Shaping a Minibinder for Bacterial ACP Phosphodiesterase

How do you cover a surface where oily and charged side chains sit side by side? This largely helical site on bacterial ACP phosphodiesterase mixes leucines and phenylalanines with arginines and other polar groups. A binder has to fit their shapes while making up for the water it displaces.

Here we compare variants of a 64-residue minibinder. All structures and effects on binding come from computation, and none has been checked in the lab.

Target sequence: MNYLAHLYLADESAESVIGNMLADFVKDDFREKYSDEVCRGILLHRKIDVFTDAHPVFIDSRNRLDEKFRLLKGIIIDVFYDHFLARNWEQFSAVPLEQFCSRVYAIFHENRTLLPQRLLKFLPRMISENWLLSYREVEGISWTLRGLSNRLSRNPPSDI

Starting binder: MLKLYEAFEEKGKDLEEVISEIERLDKEGSESQIDFESDFLIVFLSTIKAIIEINGNGSFSNRK

The predicted pose of the binder on its target:
Amino acid sequence: MNYLAHLYLADESAESVIGNMLADFVKDDFREKYSDEVCRGILLHRKIDVFTDAHPVFIDSRNRLDEKFRLLKGIIIDVFYDHFLARNWEQFSAVPLEQFCSRVYAIFHENRTLLPQRLLKFLPRMISENWLLSYREVEGISWTLRGLSNRLSRNPPSDI
Amino acid sequence: MLKLYEAFEEKGKDLEEVISEIERLDKEGSESQIDFESDFLIVFLSTIKAIIEINGNGSFSNRK
């Protein structure tokens, strides 16, 4: 699962949403740095990843991809699963996806002092370009990834 | 999205190649998408059930 799914599966509190977002950025000493509620969010994110990575059907999804992608297969499938969540959103939530995304962005902006520097670097673009909503369309995903490549490289987007 | 980009930096893979694969999978027609979407539904519903069981007392919202 990628960011949209983890944010959906978070508990209702702002701290749980923050913790679920932080999980990929924190070190082993995170319990010394964050509240109990944020730590529960970090641990929930990790439990979800362990469960999904071991799921036989998730493994089948990865095996549908070309072997040339190797270690990236899991990340690619995670992006597609977020796409299918966004496309089927009304089956999982009574809150429109646009409103859900706006709430998440407000939580991030209001709690920016808790966010790691790497996330703070992208946060203004994430909000202004609505990256979480972009999962709804594959074209939106492609546009966001190319935009990230331009931002982080002095070379053209297709250049290595 | 950010996680995917960071993986490219570490592994040196061409970002355009991965974007092309994502776009190809979307365009291969309904049969390929049906397989991935069915896989998503099974895994995601199983994950929701597992979270409910972990919480044990219904702290996960019934509105989800």
């Amino acid at each position: 699962m990628n960011y949209l799914a983890h944010l959906y599966l978070a508990d209702e509190s702002a701290e749980s949403v923050i913790g679920n977002m932080l999980a990929d950025f924190v070190k082993d000493d995170f319990r010394e740095k964050y509240s109990d509620e944020v730590c529960r969010g970090i641990l929930l994110h990790r439990k979800i990843d362990v469960f999904t990575d071991a799921h036989p059907v998730f493994i089948d999804s990865r095996n549908r991809l070309d072997e040339k992608f190797r270690l990236l297969k899991g990340i690619i499938i995670d992006v597609f699963y977020d796409h299918f969540l966004a496309r089927n959103w009304e089956q999982f939530s009574a809150v429109p996806l646009e409103q859900f995304c706006s709430r998440v962005y407000a939580i991030f902006h209001e709690n920016r002092t808790l966010l790691p520097q790497r996330l703070l670097k992208f946060l203004p673009r994430m909000i202004s370009e609505n990256w979480l909503l972009s999962y709804r369309e594959v074209e939106g995903i492609s546009w966001t990834l190319r935009g990230l490549s331009n931002r982080l490289s002095r070379n053209p987007p297709s250049d290595i | 999205m950010l996680k995917l980009y960071e993986a490219f930096e570490e592994k040196g893979k061409d970002l355009e190649e991965v974007i092309s694969e994502i776009e190809r999978l979307d365009k291969e027609g309904s049969e390929s998408q049906i397989d991935f979407e069915s896989d998503f539904l099974i895994v995601f519903l199983s994950t929701i059930k597992a979270i409910i069981e972990i919480n044990g007392n219904g702290s996960f919202s019934n509105r989800k």

Each round makes one or more substitutions in the template, meaning the best design so far. Substitutions carry forward only when the variant outranks that template.

Problem: Binder Lys11, in the first helix, rests against target Leu71. What happens on changing lysine 11 to leucine?

Solution: The substitution is predicted to be harmless, and the template stays. Leu11 touches target Leu72 instead, so it may simply trade one nonpolar contact for another.

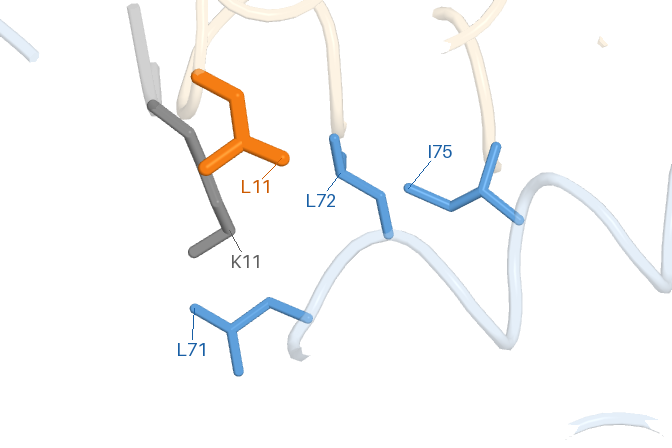
Lysine 11 to leucine near target Leu71, Leu72 and Ile75, with the old side chain gray, the new one orange and target residues blue. Throughout, dashed lines are the polar contacts of just the one model drawn; the text goes by what most predictions agree on, which may be fewer bonds.

Problem: Binder Tyr5 lies against target Leu148, Ser149 and Leu152. What does removing its hydroxyl, by changing tyrosine 5 to phenylalanine, do?

Solution: The two designs come out level in the prediction. Phe5 keeps both leucines and loses Ser149, suggesting that the hydroxyl adds little.

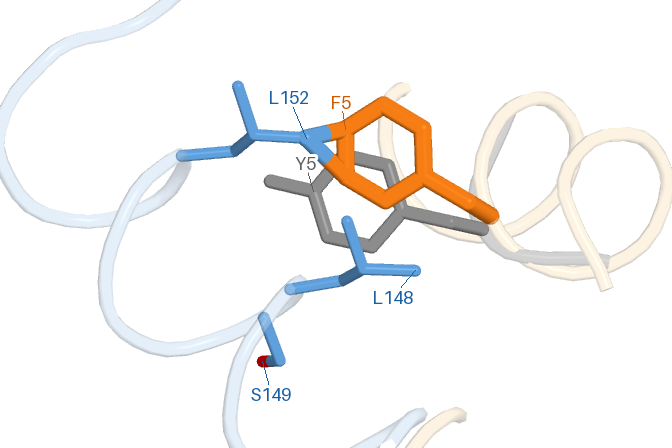
Tyrosine 5 to phenylalanine beside target Leu148, Ser149 and Leu152.

Problem: In the binder's third helix, Ile48 touches target Phe92. How does isoleucine 48 to leucine fare?

Solution: It is equivalent by the score. Leu48 keeps Phe92 and reaches target Leu9, while binder Phe60 loses Leu9, so the shifts may cancel.

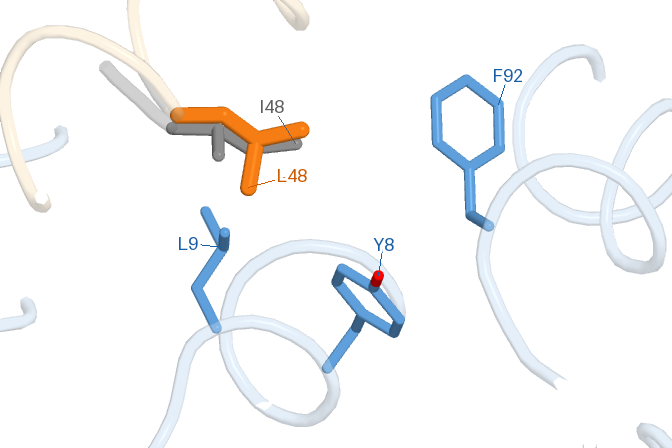
Isoleucine 48 to leucine with target Tyr8, Leu9 and Phe92.

Problem: Binder Thr47 sits against target Ile48 and Phe51. At the binder's tail, Arg63 grazes target Phe92, Ser93 and Ala94, and Lys64 has no lasting partner. What follows from threonine 47 to aspartate, arginine 63 to tyrosine and lysine 64 to valine?

Solution: The combination is predicted to be very harmful and is dropped. The binder can no longer be placed reliably, so there are no new contacts to read. Burying aspartate's charge against nonpolar residues is a plausible cause, although the tail substitutions cannot be excluded.

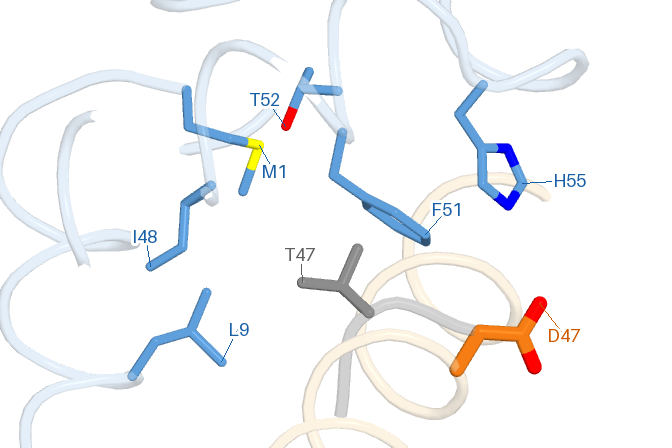
Threonine 47 to aspartate among target Met1, Leu9, Ile48 and Phe51.

Problem: Binder Asp26, in the second helix, touches target Val138. What is the effect of aspartate 26 to leucine?

Solution: This variant comes out far ahead in the prediction and becomes the template. Leu26 keeps Val138 and adds target Phe80, His83 and Phe84, while binder Glu28 gains a salt bridge to target Arg87. Leucine probably suits this aromatic patch because it covers the rings without the cost of stripping water from a carboxylate.

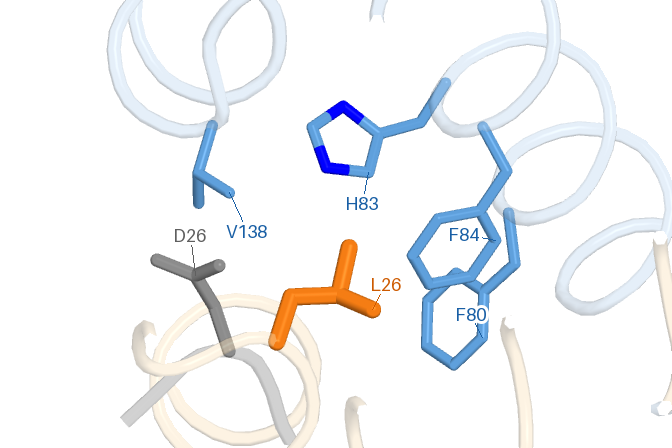
Aspartate 26 to leucine with target Phe80, His83, Phe84 and Val138.

Problem: Binder Tyr5 still meets target Leu148, Ser149 and Leu152. What if we change tyrosine 5 to leucine?

Solution: The prediction hardly moves, so tyrosine stays. Leu5 contacts target Leu145 and Leu148, which suggests that an aliphatic side chain can stand in for the ring.

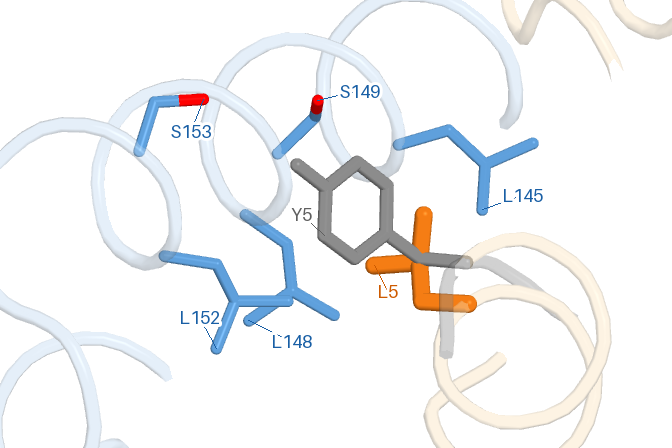
Tyrosine 5 to leucine near target Leu145, Leu148, Ser149 and Leu152.

Problem: Binder Asp39 touches target Val57, hydrogen bonds to Ser61 and forms a salt bridge with Arg64. Binder Phe44 contacts target Met1, Tyr8, Leu9, Leu85 and Phe92, and binder Thr47 meets target Ile48 and Phe51. How do aspartate 39 to glutamate, phenylalanine 44 to leucine and threonine 47 to isoleucine perform together?

Solution: By the score, they tie with the template. Glu39 preserves the polar links, Leu44 gives up target Tyr8 and Leu85, and Ile47 adds target Met1 and Leu9. Gains may offset losses.

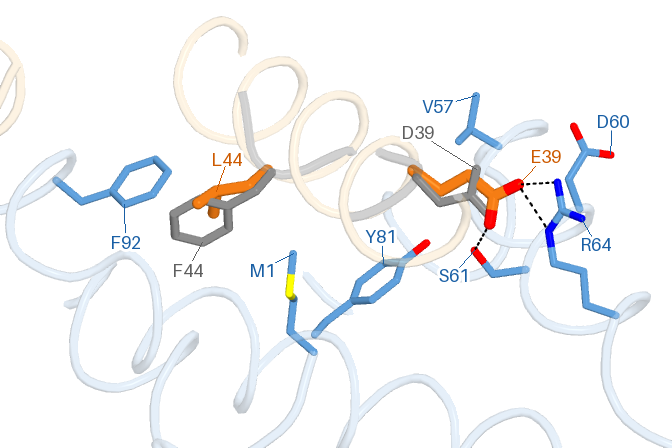
Aspartate 39 to glutamate and phenylalanine 44 to leucine, with target Met1, Ser61, Arg64 and Phe92.

Problem: Valine is much smaller than binder Tyr5, which spans target Leu148, Ser149 and Leu152. Where does tyrosine 5 to valine rank?

Solution: It is predicted to be harmless, with no advantage. Val5 retains those partners and adds target Leu145. This leucine-rich patch seems to accept hydrophobic side chains of quite different sizes.

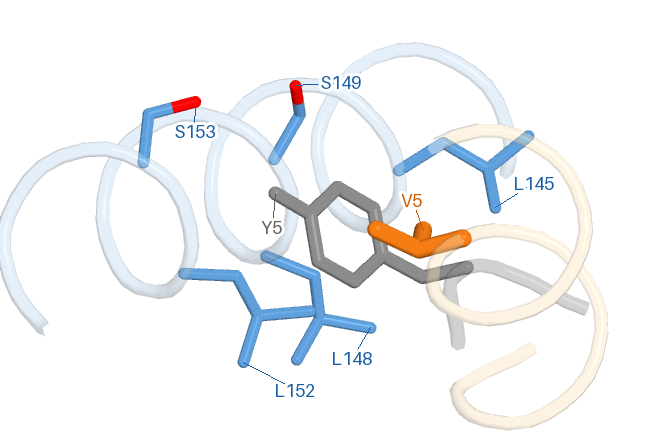
Tyrosine 5 to valine beside target Leu145, Leu148, Ser149 and Leu152.

Problem: Binder Lys13 brushes target Lys68 and Leu72, binder Asp35 forms a salt bridge with target Arg64, and binder Leu41 just reaches target Phe92. What comes of lysine 13 to tyrosine, aspartate 35 to isoleucine and leucine 41 to arginine?

Solution: The variant is superior by the score, and all three substitutions enter the template. From its loop, Tyr13 lies against target Phe69 and Leu72 and hydrogen bonds to the Leu71 backbone. Ile35 touches target Arg64 without the salt bridge, and Arg41 hydrogen bonds to target Asn88 and Gln91. Both the packing and the hydrogen bonds could contribute, but no single substitution can be credited.

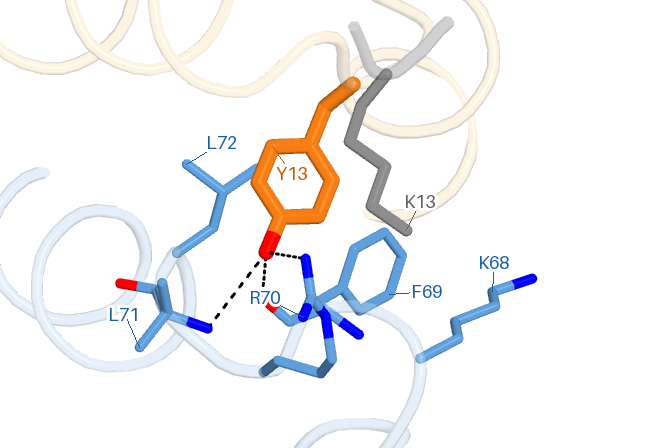
Lysine 13 to tyrosine with target Lys68, Phe69, Leu71 and Leu72.

Problem: Binder Val18, in the second helix, contacts target Phe69 and Ile76. Does valine 18 to leucine make a difference?

Solution: It comes out even in the prediction. Leu18 has the same partners, so the extra carbon apparently finds little more to cover.

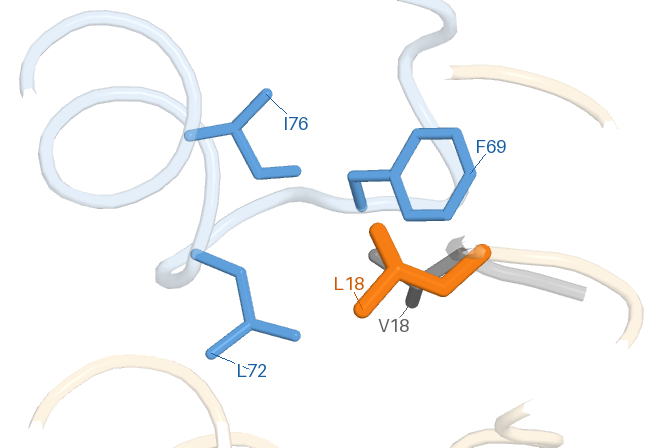
Valine 18 to leucine near target Phe69, Leu72 and Ile76.

Problem: Next door, binder Ile19 meets target Ser142, Leu145 and Arg146. What about isoleucine 19 to valine?

Solution: Trimming it is predicted to be harmless, leaving the template unchanged. Val19 loses Arg146, but binder Leu15 picks up that contact, perhaps compensating.

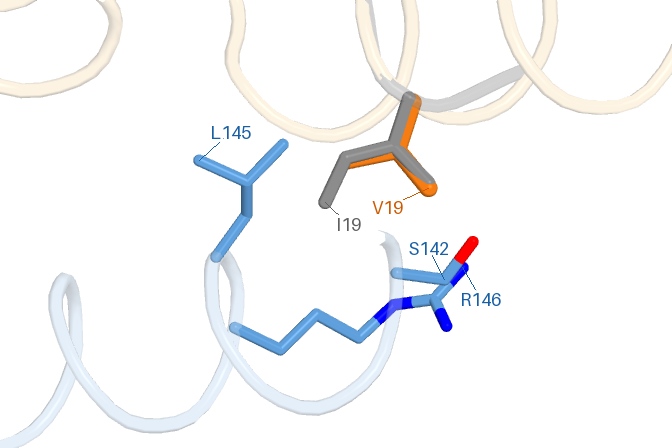
Isoleucine 19 to valine with target Ser142, Leu145 and Arg146.

Problem: Binder Phe8, in the first helix, leans on target Leu72. How does phenylalanine 8 to isoleucine compare?

Solution: The substitution is predicted to be helpful and joins the template. Ile8 touches the same leucine, and binder Tyr13 gains packing against target Leu71, while some contacts elsewhere disappear. The contacts do not clearly explain the gain.

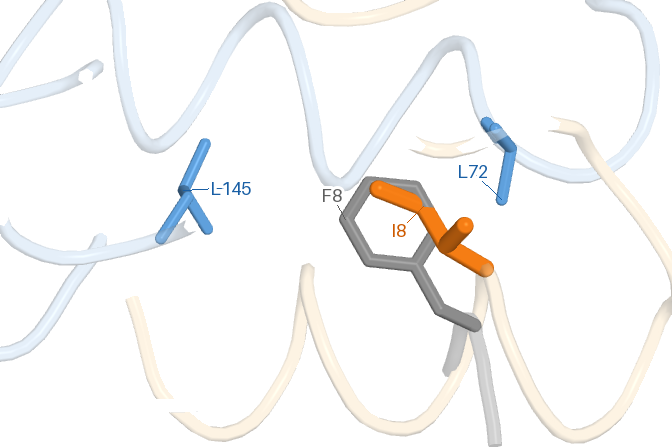
Phenylalanine 8 to isoleucine beside target Leu72 and Leu145.

Problem: Binder Phe44 sits among target Met1, Tyr8, Leu9, Leu85 and Phe92, binder Ser46 touches target Phe51, and binder Arg63 lacks a consistent partner. What results from phenylalanine 44 to isoleucine, serine 46 to alanine and arginine 63 to phenylalanine?

Solution: Neither design comes out ahead in the prediction. Ile44 loses target Tyr8 and Leu85, and Ala46 keeps Phe51. Phe63 touches target Phe100 and hydrogen bonds through its backbone to target Glu12, possibly balancing the lost packing.

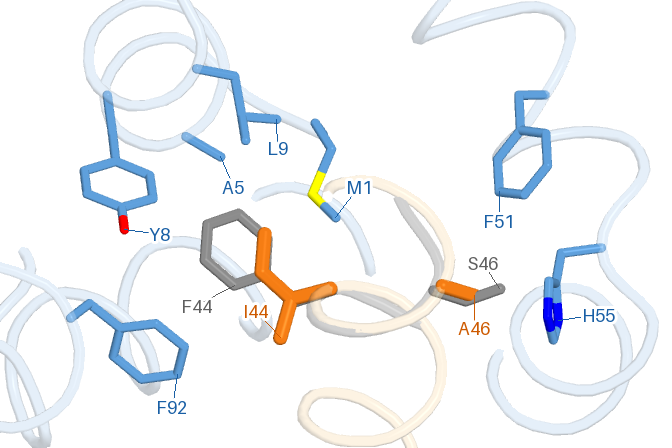
Phenylalanine 44 to isoleucine and serine 46 to alanine, with target Met1, Tyr8, Leu9, Phe51 and Phe92.

Problem: Binder Thr47 still rests on target Ile48 and Phe51. What does threonine 47 to isoleucine do alone?

Solution: The variant matches the template by the score. Ile47 adds target Met1 and Leu9, while binder Val43 loses target Thr52. Either uncharged, branched side chain appears to fit.

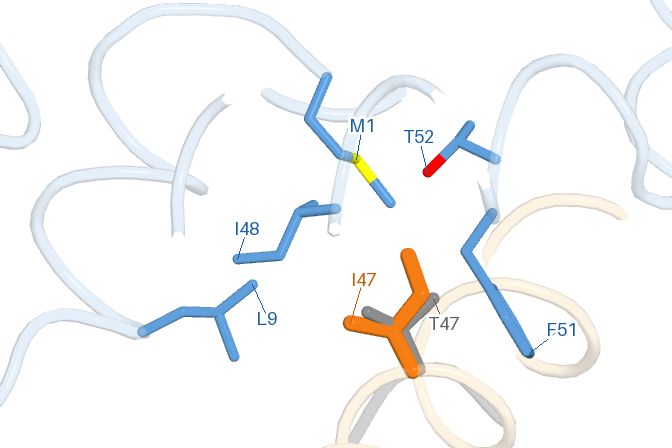
Threonine 47 to isoleucine among target Met1, Leu9, Ile48, Phe51 and Thr52.

Problem: Binder Arg41 hydrogen bonds to target Asn88 and Gln91, binder Phe44 contacts target Met1, Tyr8, Leu9, Leu85 and Phe92, and binder Arg63 has no regular contact. How do arginine 41 to lysine, phenylalanine 44 to leucine and arginine 63 to phenylalanine fare?

Solution: Together they are predicted to be harmless, and the template stands. Lys41 only skims Asn88 and Gln91, Leu44 loses Tyr8 and Leu85, and Phe63 grazes target Tyr8. The tie suggests that neither arginine's hydrogen bonds nor the ring at position 44 is essential.

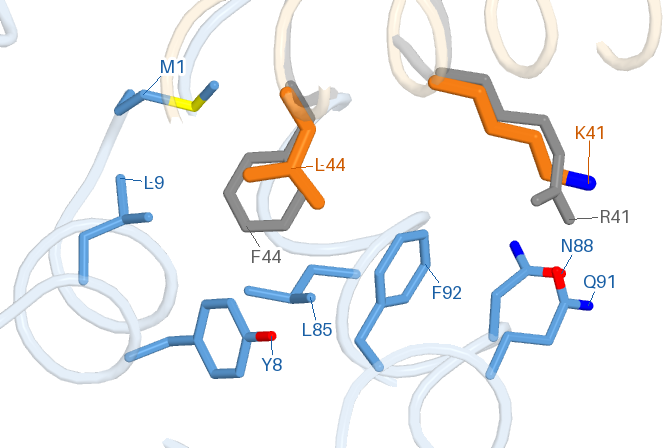
Phenylalanine 44 to leucine and arginine 41 to lysine, with target Tyr8, Leu85, Asn88, Gln91 and Phe92.

Problem: Binder Ala50, in the third helix, touches target Phe51. What happens with alanine 50 to lysine?

Solution: The predicted effect is neutral. Lys50 keeps the contact, perhaps using its hydrocarbon stem while its charge stays in water.

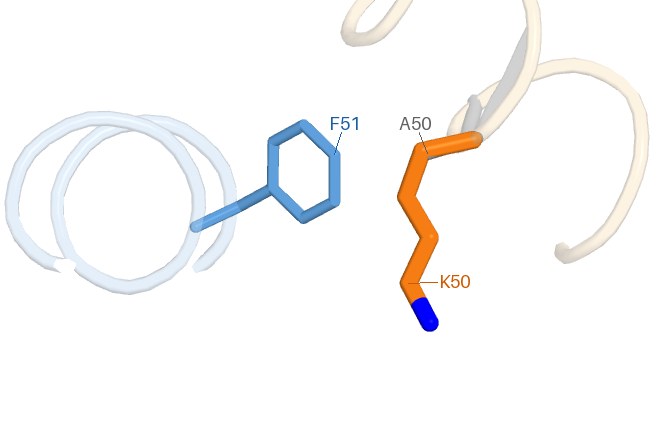
Alanine 50 to lysine beside target Phe51.

The best design overall carries aspartate 26 to leucine, lysine 13 to tyrosine, aspartate 35 to isoleucine, leucine 41 to arginine and phenylalanine 8 to isoleucine. It comes out far ahead of the start in the prediction, with a confidently modeled interface.

Final binder: MLKLYEAIEEKGYDLEEVISEIERLLKEGSESQIIFESDFRIVFLSTIKAIIEINGNGSFSNRK

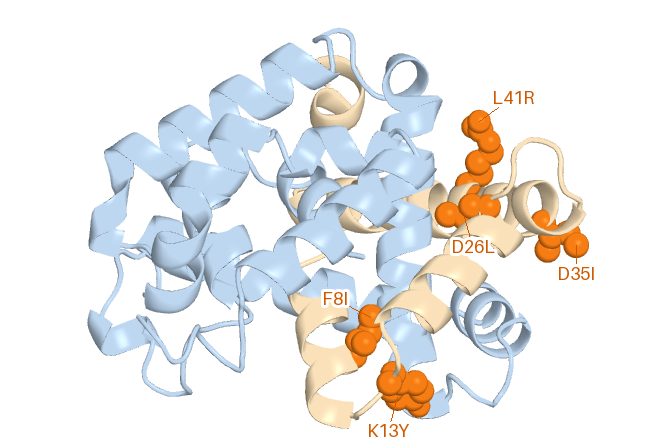
The final complex, with the target pale blue, the binder pale orange and side chains that differ from the start as orange spheres.

The predictions favor broad hydrophobic coverage of this target. The clearest preference is leucine over aspartate at binder position 26, facing target Phe80, His83, Phe84 and Val138. Isoleucine is preferred to phenylalanine at binder position 8, and Tyr13, Ile35 and Arg41 are favored as a group. Binder Phe36, Phe40 and Val43 pack extensively in the models, though none is varied here. Around the nonpolar contacts, binder acids such as Glu16, Glu28 and Asp39 pair with target arginines.

Binder positions 5, 18, 19, 44 and 48 tolerate other hydrophobic side chains, and extra contacts alone do not guarantee better predicted binding. At position 47, facing target Ile48 and Phe51, the predictions accept threonine or isoleucine. The thing to avoid appears to be a carboxylate against a nonpolar patch, clearly at position 26 and more tentatively at 47.